# Designing an antibody Fv against an Actinomycetes MerR regulator

The target is a DNA-binding transcriptional MerR regulator from Actinomycetes, possibly a single domain of it: MSFYSPAQVSEETGFSIDTLRYYEKIGLLPDVGRTAGGRRRFSDDNLNLLRLLRCLRDTGMPIADMLRFVQLLRAGEERRRERLAVLREHDRRVSEQIARLREHQRLIRHKIDVYERAGCAPGS

The starting Fv, with its heavy and light chains each numbered sequentially: VH: EVQLVQSGAEVKKPGSSVKVSCKASGYTIIFGRIHWVRQAPGQSLEWIGYIYAFNGRADYNQKFKNRATLTVDNPTNTAYMELSSLRSEDTAFYYCVNGYNSELYWGQGTLVTVSS VL: DIQLTQSPSTLSASVGDRVTITCRASESVTKKKKSDITWFQQKPGKAPKLLMYADDDLSSGVPSRFSGSGSGTEFTLTISSLQPDDFATYYCQQNYHKQHSFGQGTKVEVK

Predicted structure:
């Protein structure tokens, strides 16, 4: 049970210190405390939210959707259906992205087959 | 005012269970990681575990993993700690703890007495 | 699991004394140059109060006579000039691993 420095949070979450400042500025990371000397100090609540944001960001959720999701979380359980709708739309986008990546992978594999069947280095 | 308010003292028989509540007021616990700590009279502090409010995932002190259950009811802004198979050595003050906006808030404590 | 051992278990002191409490971890709790050691003060019949986190950062409203230092496996809490309000039990806690743990406590009592 403690608070954390920006450096500790950056190491634990993988976000840069500049990203943490930006997330606080735009309201994506609310309720960040300060020391008497004015330095940021992060709670366990902040770390937990940042780990969630890492997952959403790493799967390609736009910042605007991340903001909406956090606002809905703060609004409480009466907004559960709205939160679910944001996640379902994101899941749909991720599925489309997987399909596109698989199509590109088929092209790459085809190119590999072409070069392997040629049996010789390209003449350039 | 931000505060954590726990349920009242309980007297339990060996082998029974107890469920202590911890209601937060003045803020939502949805982002919280709520810790539970106990202290037997005249003894040191002992960490029981914590729970993430938004998804209900908990991590426990291995000593308690088979007997303790942490839950959160987000609509009522309330965390719970349940301890089963009670023994006399479980007699202690039980505290909930949460860090919010630069401050560490403790519940007032709940005395659980286990006696035959 | 990280075990924390405090010394001494009991310390008799007078107002104005310099008091030092040691917390030893069974393995290192320092990553880079910061440690996850927290200090609490507890008075009889009350919940613990946060004094210090990240081994040397004072909590809001804590007097400057309290200070912390250490790294690796050994950490200290120092009270530069003991005041009547400082007679209490002090606990260290590590948050470095998921299996959080407390020291057994150090009681600071009037001589």

All structures and binding effects described here are computed, not measured.

## Variant 1

Do heavy Y52→R and light N95→R make the binder stick better to the target?

Result: No, they make predicted binding worse. In the starting design, heavy Y52 rests against target N48, while light N95 lies against target M1 and hydrogen-bonds to its backbone. Long, charged arginines may fit these places poorly, but the variant cannot be placed reliably on the target, and the two effects cannot be separated. The starting design remains the working design.

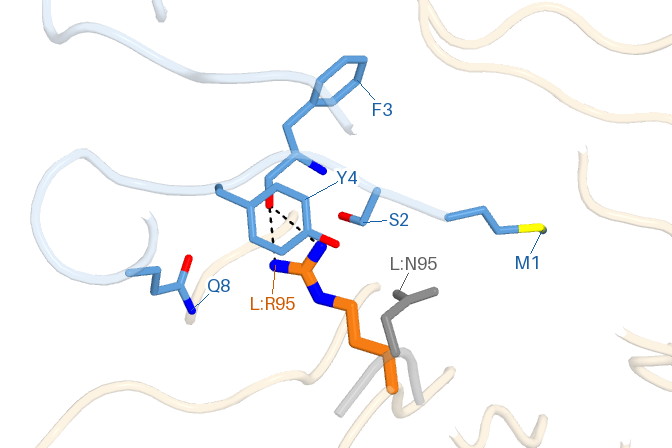
Light N95→R near target M1, S2, F3 and Y4, with the old side chain in gray, the new one in orange and target residues in blue. Only one of the repeated predictions is pictured each time, with dashes for its possible hydrogen bonds; the description keeps to bonds found in a majority of the models.

## Variant 2

What happens to binding when the binder carries heavy G32→M and light N95→R?

Result: Predicted binding deteriorates sharply. Heavy G32 only grazes target D45 and N48, and methionine adds bulk where there was no side chain. Light N95→R again replaces the small amide that bonds to target M1. Crowding at either site is plausible, though there is no dependable model of the complex to show it. Neither substitution is kept.

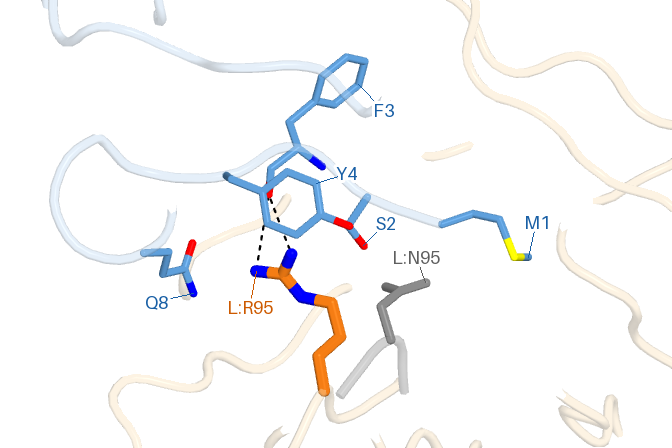
Light N95→R beside target M1, S2, F3, Y4 and Q8.

## Variant 3

Do heavy I30→W, F31→L and Y100→H render the binder less effective?

Result: No, it is predicted to be more effective. Heavy I30 touches only target L73, whereas the larger tryptophan reaches target L52, F69 and L87, a greasy patch well suited to an indole ring. Next door in CDR-H1, leucine keeps the phenylalanine's contacts with target L49 and L73 and gives up R74. It also settles against target N48, forming a hydrogen bond through its own backbone.

In CDR-H3, heavy Y100 leans on target D31, while the histidine replacing it hydrogen-bonds to target D45. Better hydrophobic burial and new polar bonds could both contribute, so no one substitution gets the credit. All three enter the working design.

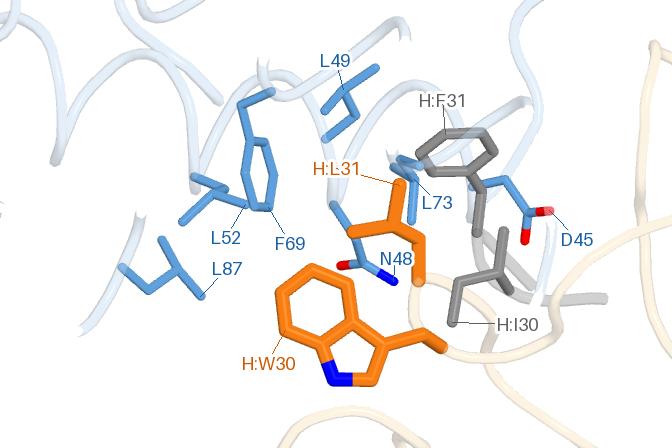
Heavy I30→W and F31→L among target N48, L49, L52, F69, L73 and L87.

## Variant 4

Is the heavy Y27→R variant better, worse or a tie?

Result: Better, and by a large predicted margin. The CDR-H1 tyrosine hardly reaches target D45, but arginine forms a salt bridge with it. Other contacts change too: heavy R33 gains a salt bridge with target E12, while heavy T28 loses its hold on target L73 and E77. As the only substitution, R27 accounts for the gain, plausibly because a flexible positive side chain suits the acidic target pair D44 and D45. It joins the working design.

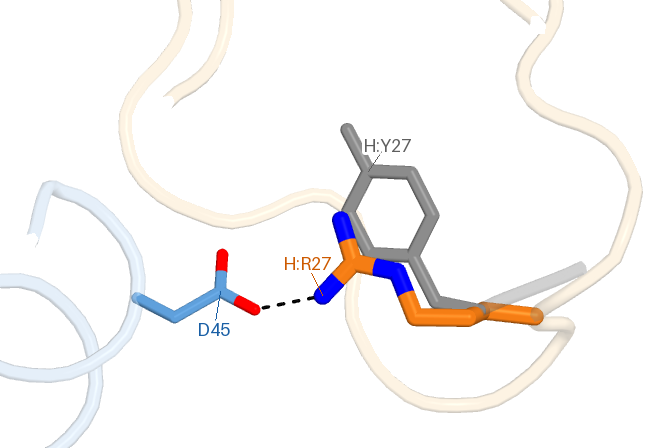
Heavy Y27→R and target D45, with the old binder laid onto the new pose.

## Variant 5

With heavy L31→Y, heavy R33→H and light K98→H, is binding tightened or loosened?

Result: Greatly loosened, by the look of the prediction. In the working design, heavy R33 forms salt bridges with target E12 and D44, hydrogen-bonds to Y4 and touches L47. Histidine is shorter and mostly uncharged. Light K98 lies against target E12, though also near the like charge of target R51, and heavy L31 now only brushes target D45.

Removing two positive charges near acidic residues may hurt, as may the bulkier tyrosine. No trustworthy pose emerges to settle the matter, and all three are dropped.

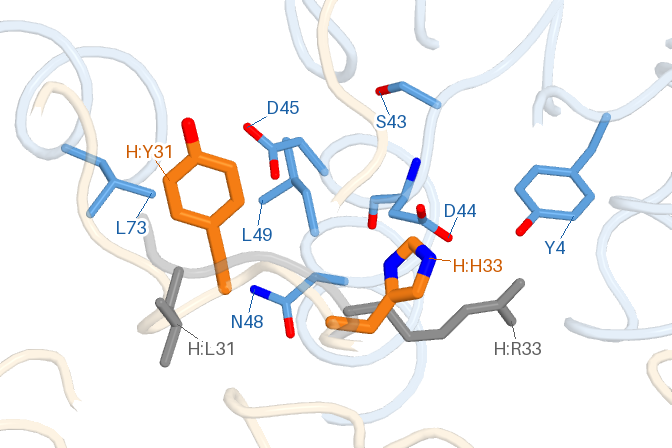
Heavy R33→H and L31→Y near target Y4, D44, D45 and N48, with the variant laid onto the earlier design's pose.

## Variant 6

Do heavy R27→Y and G32→M help the binder hold the target?

Result: No, they make predicted binding much worse. The first undoes the gain of variant 4, removing the arginine that pairs with target D45. The second puts a long side chain where glycine skims target D45 and N48. The reversal is a likely contributor, but the methionine's share is unknown and the binding geometry is unresolved. The working design stands.

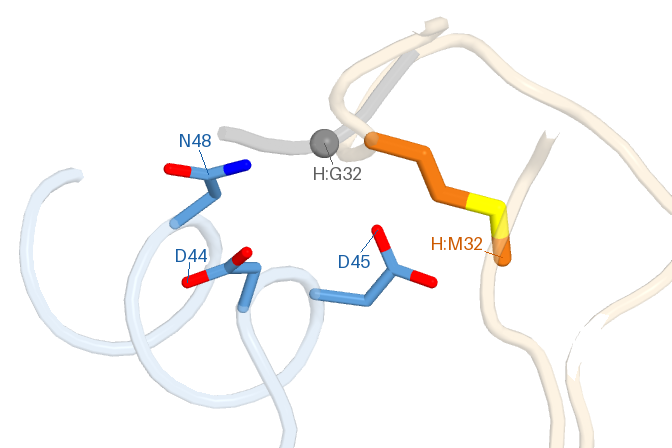
Heavy G32→M beside target D44, D45 and N48.

## Variant 7

How does binding respond to heavy Y52→P, light Q93→L and light H100→R?

Result: It probably deteriorates severely, according to the prediction. Heavy Y52 at this stage lies against target L47, N48 and R51, hydrogen-bonding to the last. Proline cannot make that bond and may distort CDR-H2. In CDR-L3, light Q93 touches target M1, while light H100 bonds to the M1 backbone and also touches target Y4.

The substitutions thus disturb two parts of the interface at once. With no reliable pose, the cause stays uncertain, and none is retained.

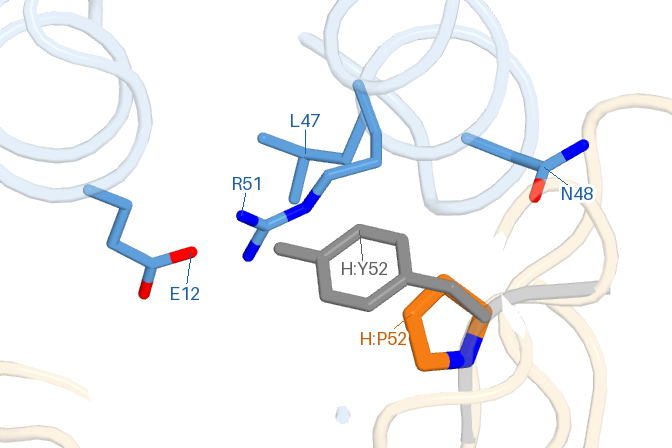
Heavy Y52→P near target L47, N48 and R51, with the variant laid onto the earlier design's pose.

## Variant 8

Do light S59→K and H100→Y make the binder less effective?

Result: No, more effective in the model. Light S59, in CDR-L2, has no lasting contact, and lysine only just reaches target A36. At light position 100, tyrosine keeps the histidine's packing on target M1 but hydrogen-bonds to target S2 instead of the M1 backbone. A ring with a polar tip seems suited to a methionine followed by a serine.

The pose also shifts. Heavy L31 settles against target D45, N48 and L49, while the salt bridges from heavy R27 to target D45 and heavy R33 to target E12 disappear. The gain may owe something to this reseating and cannot be assigned to either substitution. Both enter the working design.

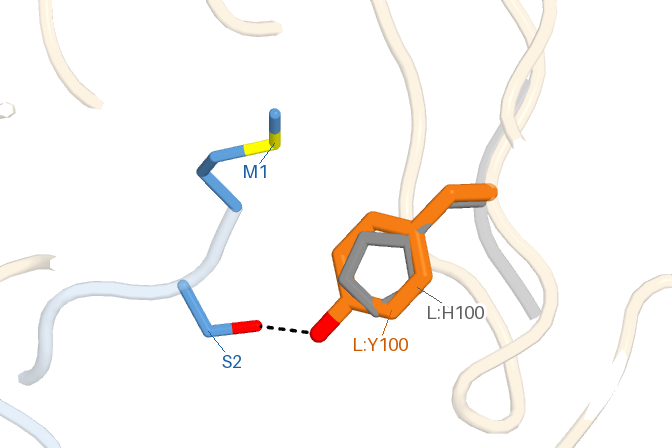
Light H100→Y with target M1 and S2, the old binder laid onto the new pose.

## Variant 9

How would you tag heavy R27→Y, heavy Y52→R and light N95→R together: better, worse or tie?

Result: Worse, by a wide computed margin. Heavy position 27 goes from a glancing contact with target D45 to nothing steady. Heavy Y52 now only skims target D44 and N48, and its replacement brings a positive charge close to target R51.

Light R95 keeps the asparagine's hydrogen bond to target S2, touches Y4 and gains a salt bridge with E12, but loses the bond to the M1 backbone. That loss and the charge repulsion are possible causes; a new salt bridge evidently does not guarantee a better design. The variant is set aside.

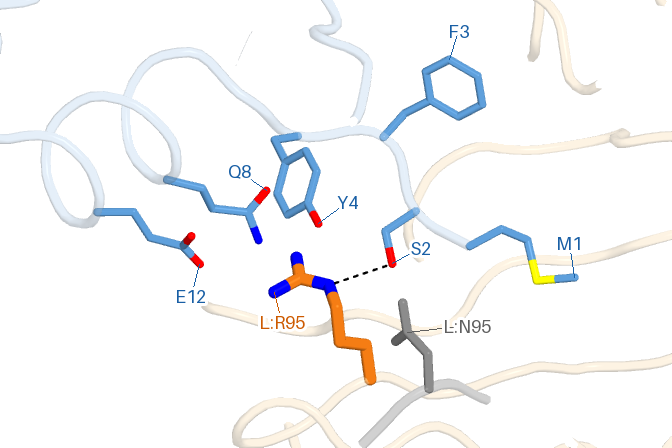
Light N95→R with target M1, S2, Y4 and E12.

## Variant 10

Do heavy R27→Y and R33→T tighten or loosen binding?

Result: They loosen it, judging by the prediction. At heavy position 27, either residue merely grazes target D45. Heavy T33 still packs against target D44, but exchanges the arginine's salt bridge for a hydrogen bond to target N48. Heavy N101 and S102 also lose their backbone bonds to target S43. Two positive charges leave the acidic patch together, so neither can be blamed alone. The working design is unchanged.

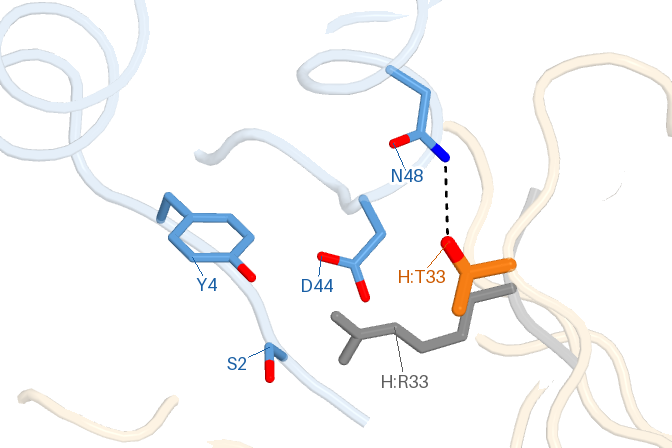
Heavy R33→T with target Y4, D44 and N48.

## Variant 11

Does heavy R33→I make the binder stick better?

Result: No, predicted binding stays roughly where it was. Isoleucine preserves the packing against target D44 without the salt bridge. That charge pair therefore seems dispensable in this pose, perhaps because it barely repays the cost of shedding water. This casts more suspicion on heavy R27→Y in variant 10, although threonine is not isoleucine. The working design keeps heavy R33.

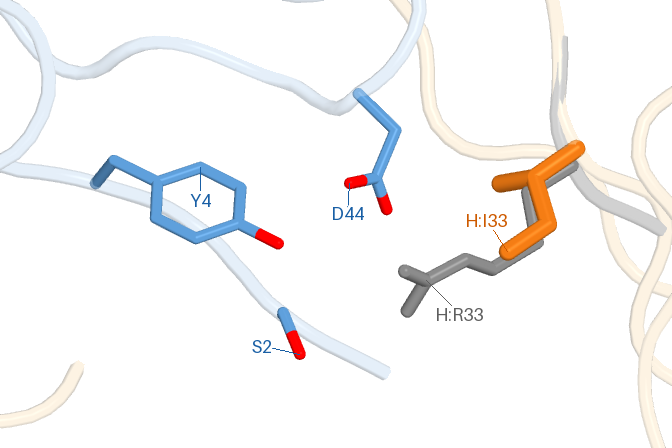
Heavy R33→I with target S2, Y4 and D44.

## Variant 12

What becomes of binding with heavy G32→M and Y52→R?

Result: It is predicted to deteriorate. Heavy M32 presses against target D45, which the glycine hardly touches, while heavy R52 makes only a faint contact with target N48. Heavy R27 regains its salt bridge to target D45, but heavy L31 loses its packing there and heavy H100 its hydrogen bond. One reading is that the nonpolar methionine crowds out better partners for this aspartate. Neither substitution is carried forward.

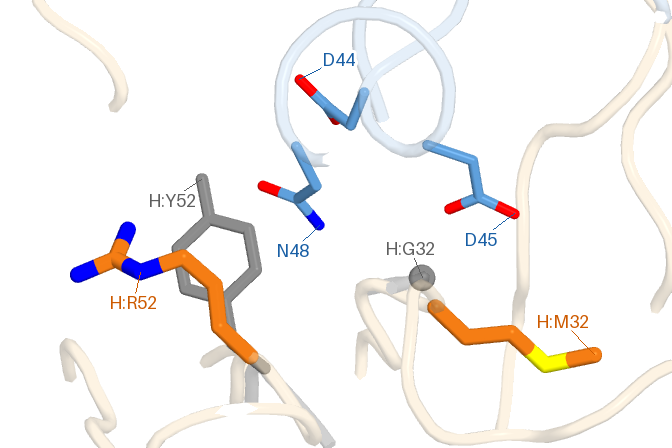
Heavy G32→M and Y52→R with target D44, D45 and N48.

## Variant 13

Do heavy R27→Y and light N95→R render the binder less effective?

Result: Yes, far less effective in the model. Heavy position 27 stays at the fringe of target D45, so its contacts explain little. Light R95 bonds to target S2 and lies against S2 and Y4, but again lacks the asparagine's bond to the M1 backbone. Heavy H100, N101 and S102 lose contacts with target D31, S43 and R41, respectively.

A large drop thus occurs without the heavy Y52→R of variant 9, though the two substitutions here remain entangled. Both are discarded.

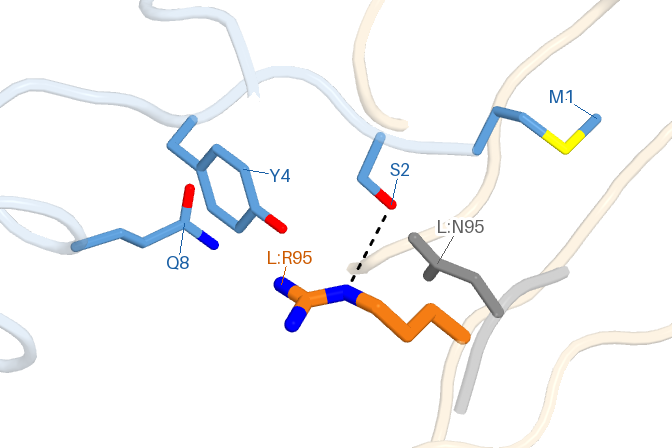
Light N95→R beside target M1, S2, Y4 and Q8.

## Variant 14

Is heavy Y52→R on its own better, worse or a tie?

Result: A predicted tie. The tyrosine only brushes target D44 and N48, and arginine makes no lasting contact, so little is lost or gained. This points toward heavy G32→M as the trouble in variant 12, although the two substitutions could interact. The working design keeps heavy Y52.

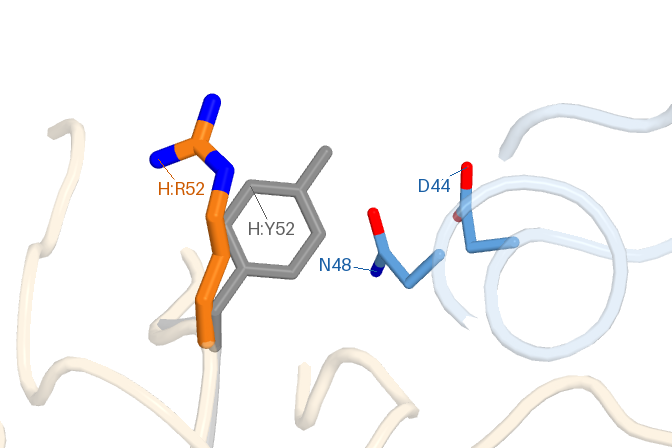
Heavy Y52→R near target D44 and N48.

## The best design

Variant 8 is the best overall, with a confidently modelled interface and predicted binding far better than at the start. It carries heavy Y27→R, I30→W, F31→L and Y100→H, plus light S59→K and H100→Y.

Its sequence: VH: EVQLVQSGAEVKKPGSSVKVSCKASGRTIWLGRIHWVRQAPGQSLEWIGYIYAFNGRADYNQKFKNRATLTVDNPTNTAYMELSSLRSEDTAFYYCVNGHNSELYWGQGTLVTVSS VL: DIQLTQSPSTLSASVGDRVTITCRASESVTKKKKSDITWFQQKPGKAPKLLMYADDDLKSGVPSRFSGSGSGTEFTLTISSLQPDDFATYYCQQNYHKQYSFGQGTKVEVK

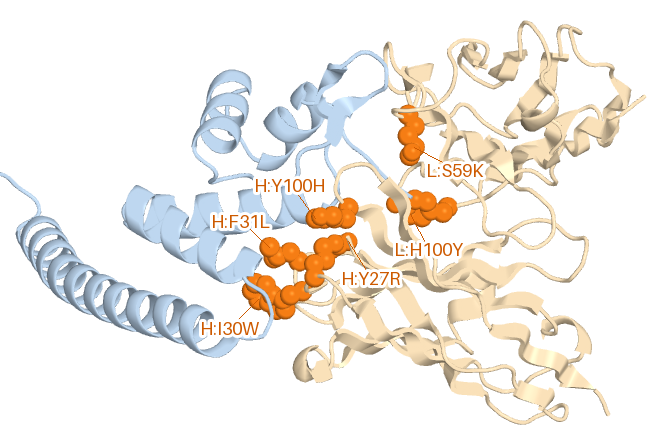
The whole final complex, with the target in pale blue, the binder in pale orange and side chains that differ from the start as orange spheres.

## What this target wants from a binder

The predictions favor a snug pocket for the target's N-terminus. Heavy H35, V97, L104 and W106 and light Y100 enclose target M1, while heavy L104 and light L50 and Y53 cover target F3. These mostly nonpolar and aromatic walls are completed by the amides of light Q93 and N95, which bond to the M1 backbone, and by hydrogen bonds from light N95 and Y100 to target S2.

On the target's helices, the favored design has hydrophobic side chains at heavy 30 and 31: tryptophan against target L73, and leucine against D45, N48, L49 and L73. Heavy H100 supplies a hydrogen bond to target D45. Arginine is favored over tyrosine at heavy 27, even though its salt bridge does not persist in the final pose. Along the target's strands, light D57 offers a negative charge to R39 and R41, and heavy N101 and S102 bond to nearby S43 through their backbones, though none of these three positions is varied.

There is some latitude in the final pose, where heavy 33 accepts isoleucine and heavy 52 accepts arginine, each without predicted gain. The predictions argue against arginine at light 95, methionine in place of heavy G32 and a return to tyrosine at heavy 27. Every variant that introduces one of these fares worse, although the first two are only ever tried alongside other substitutions.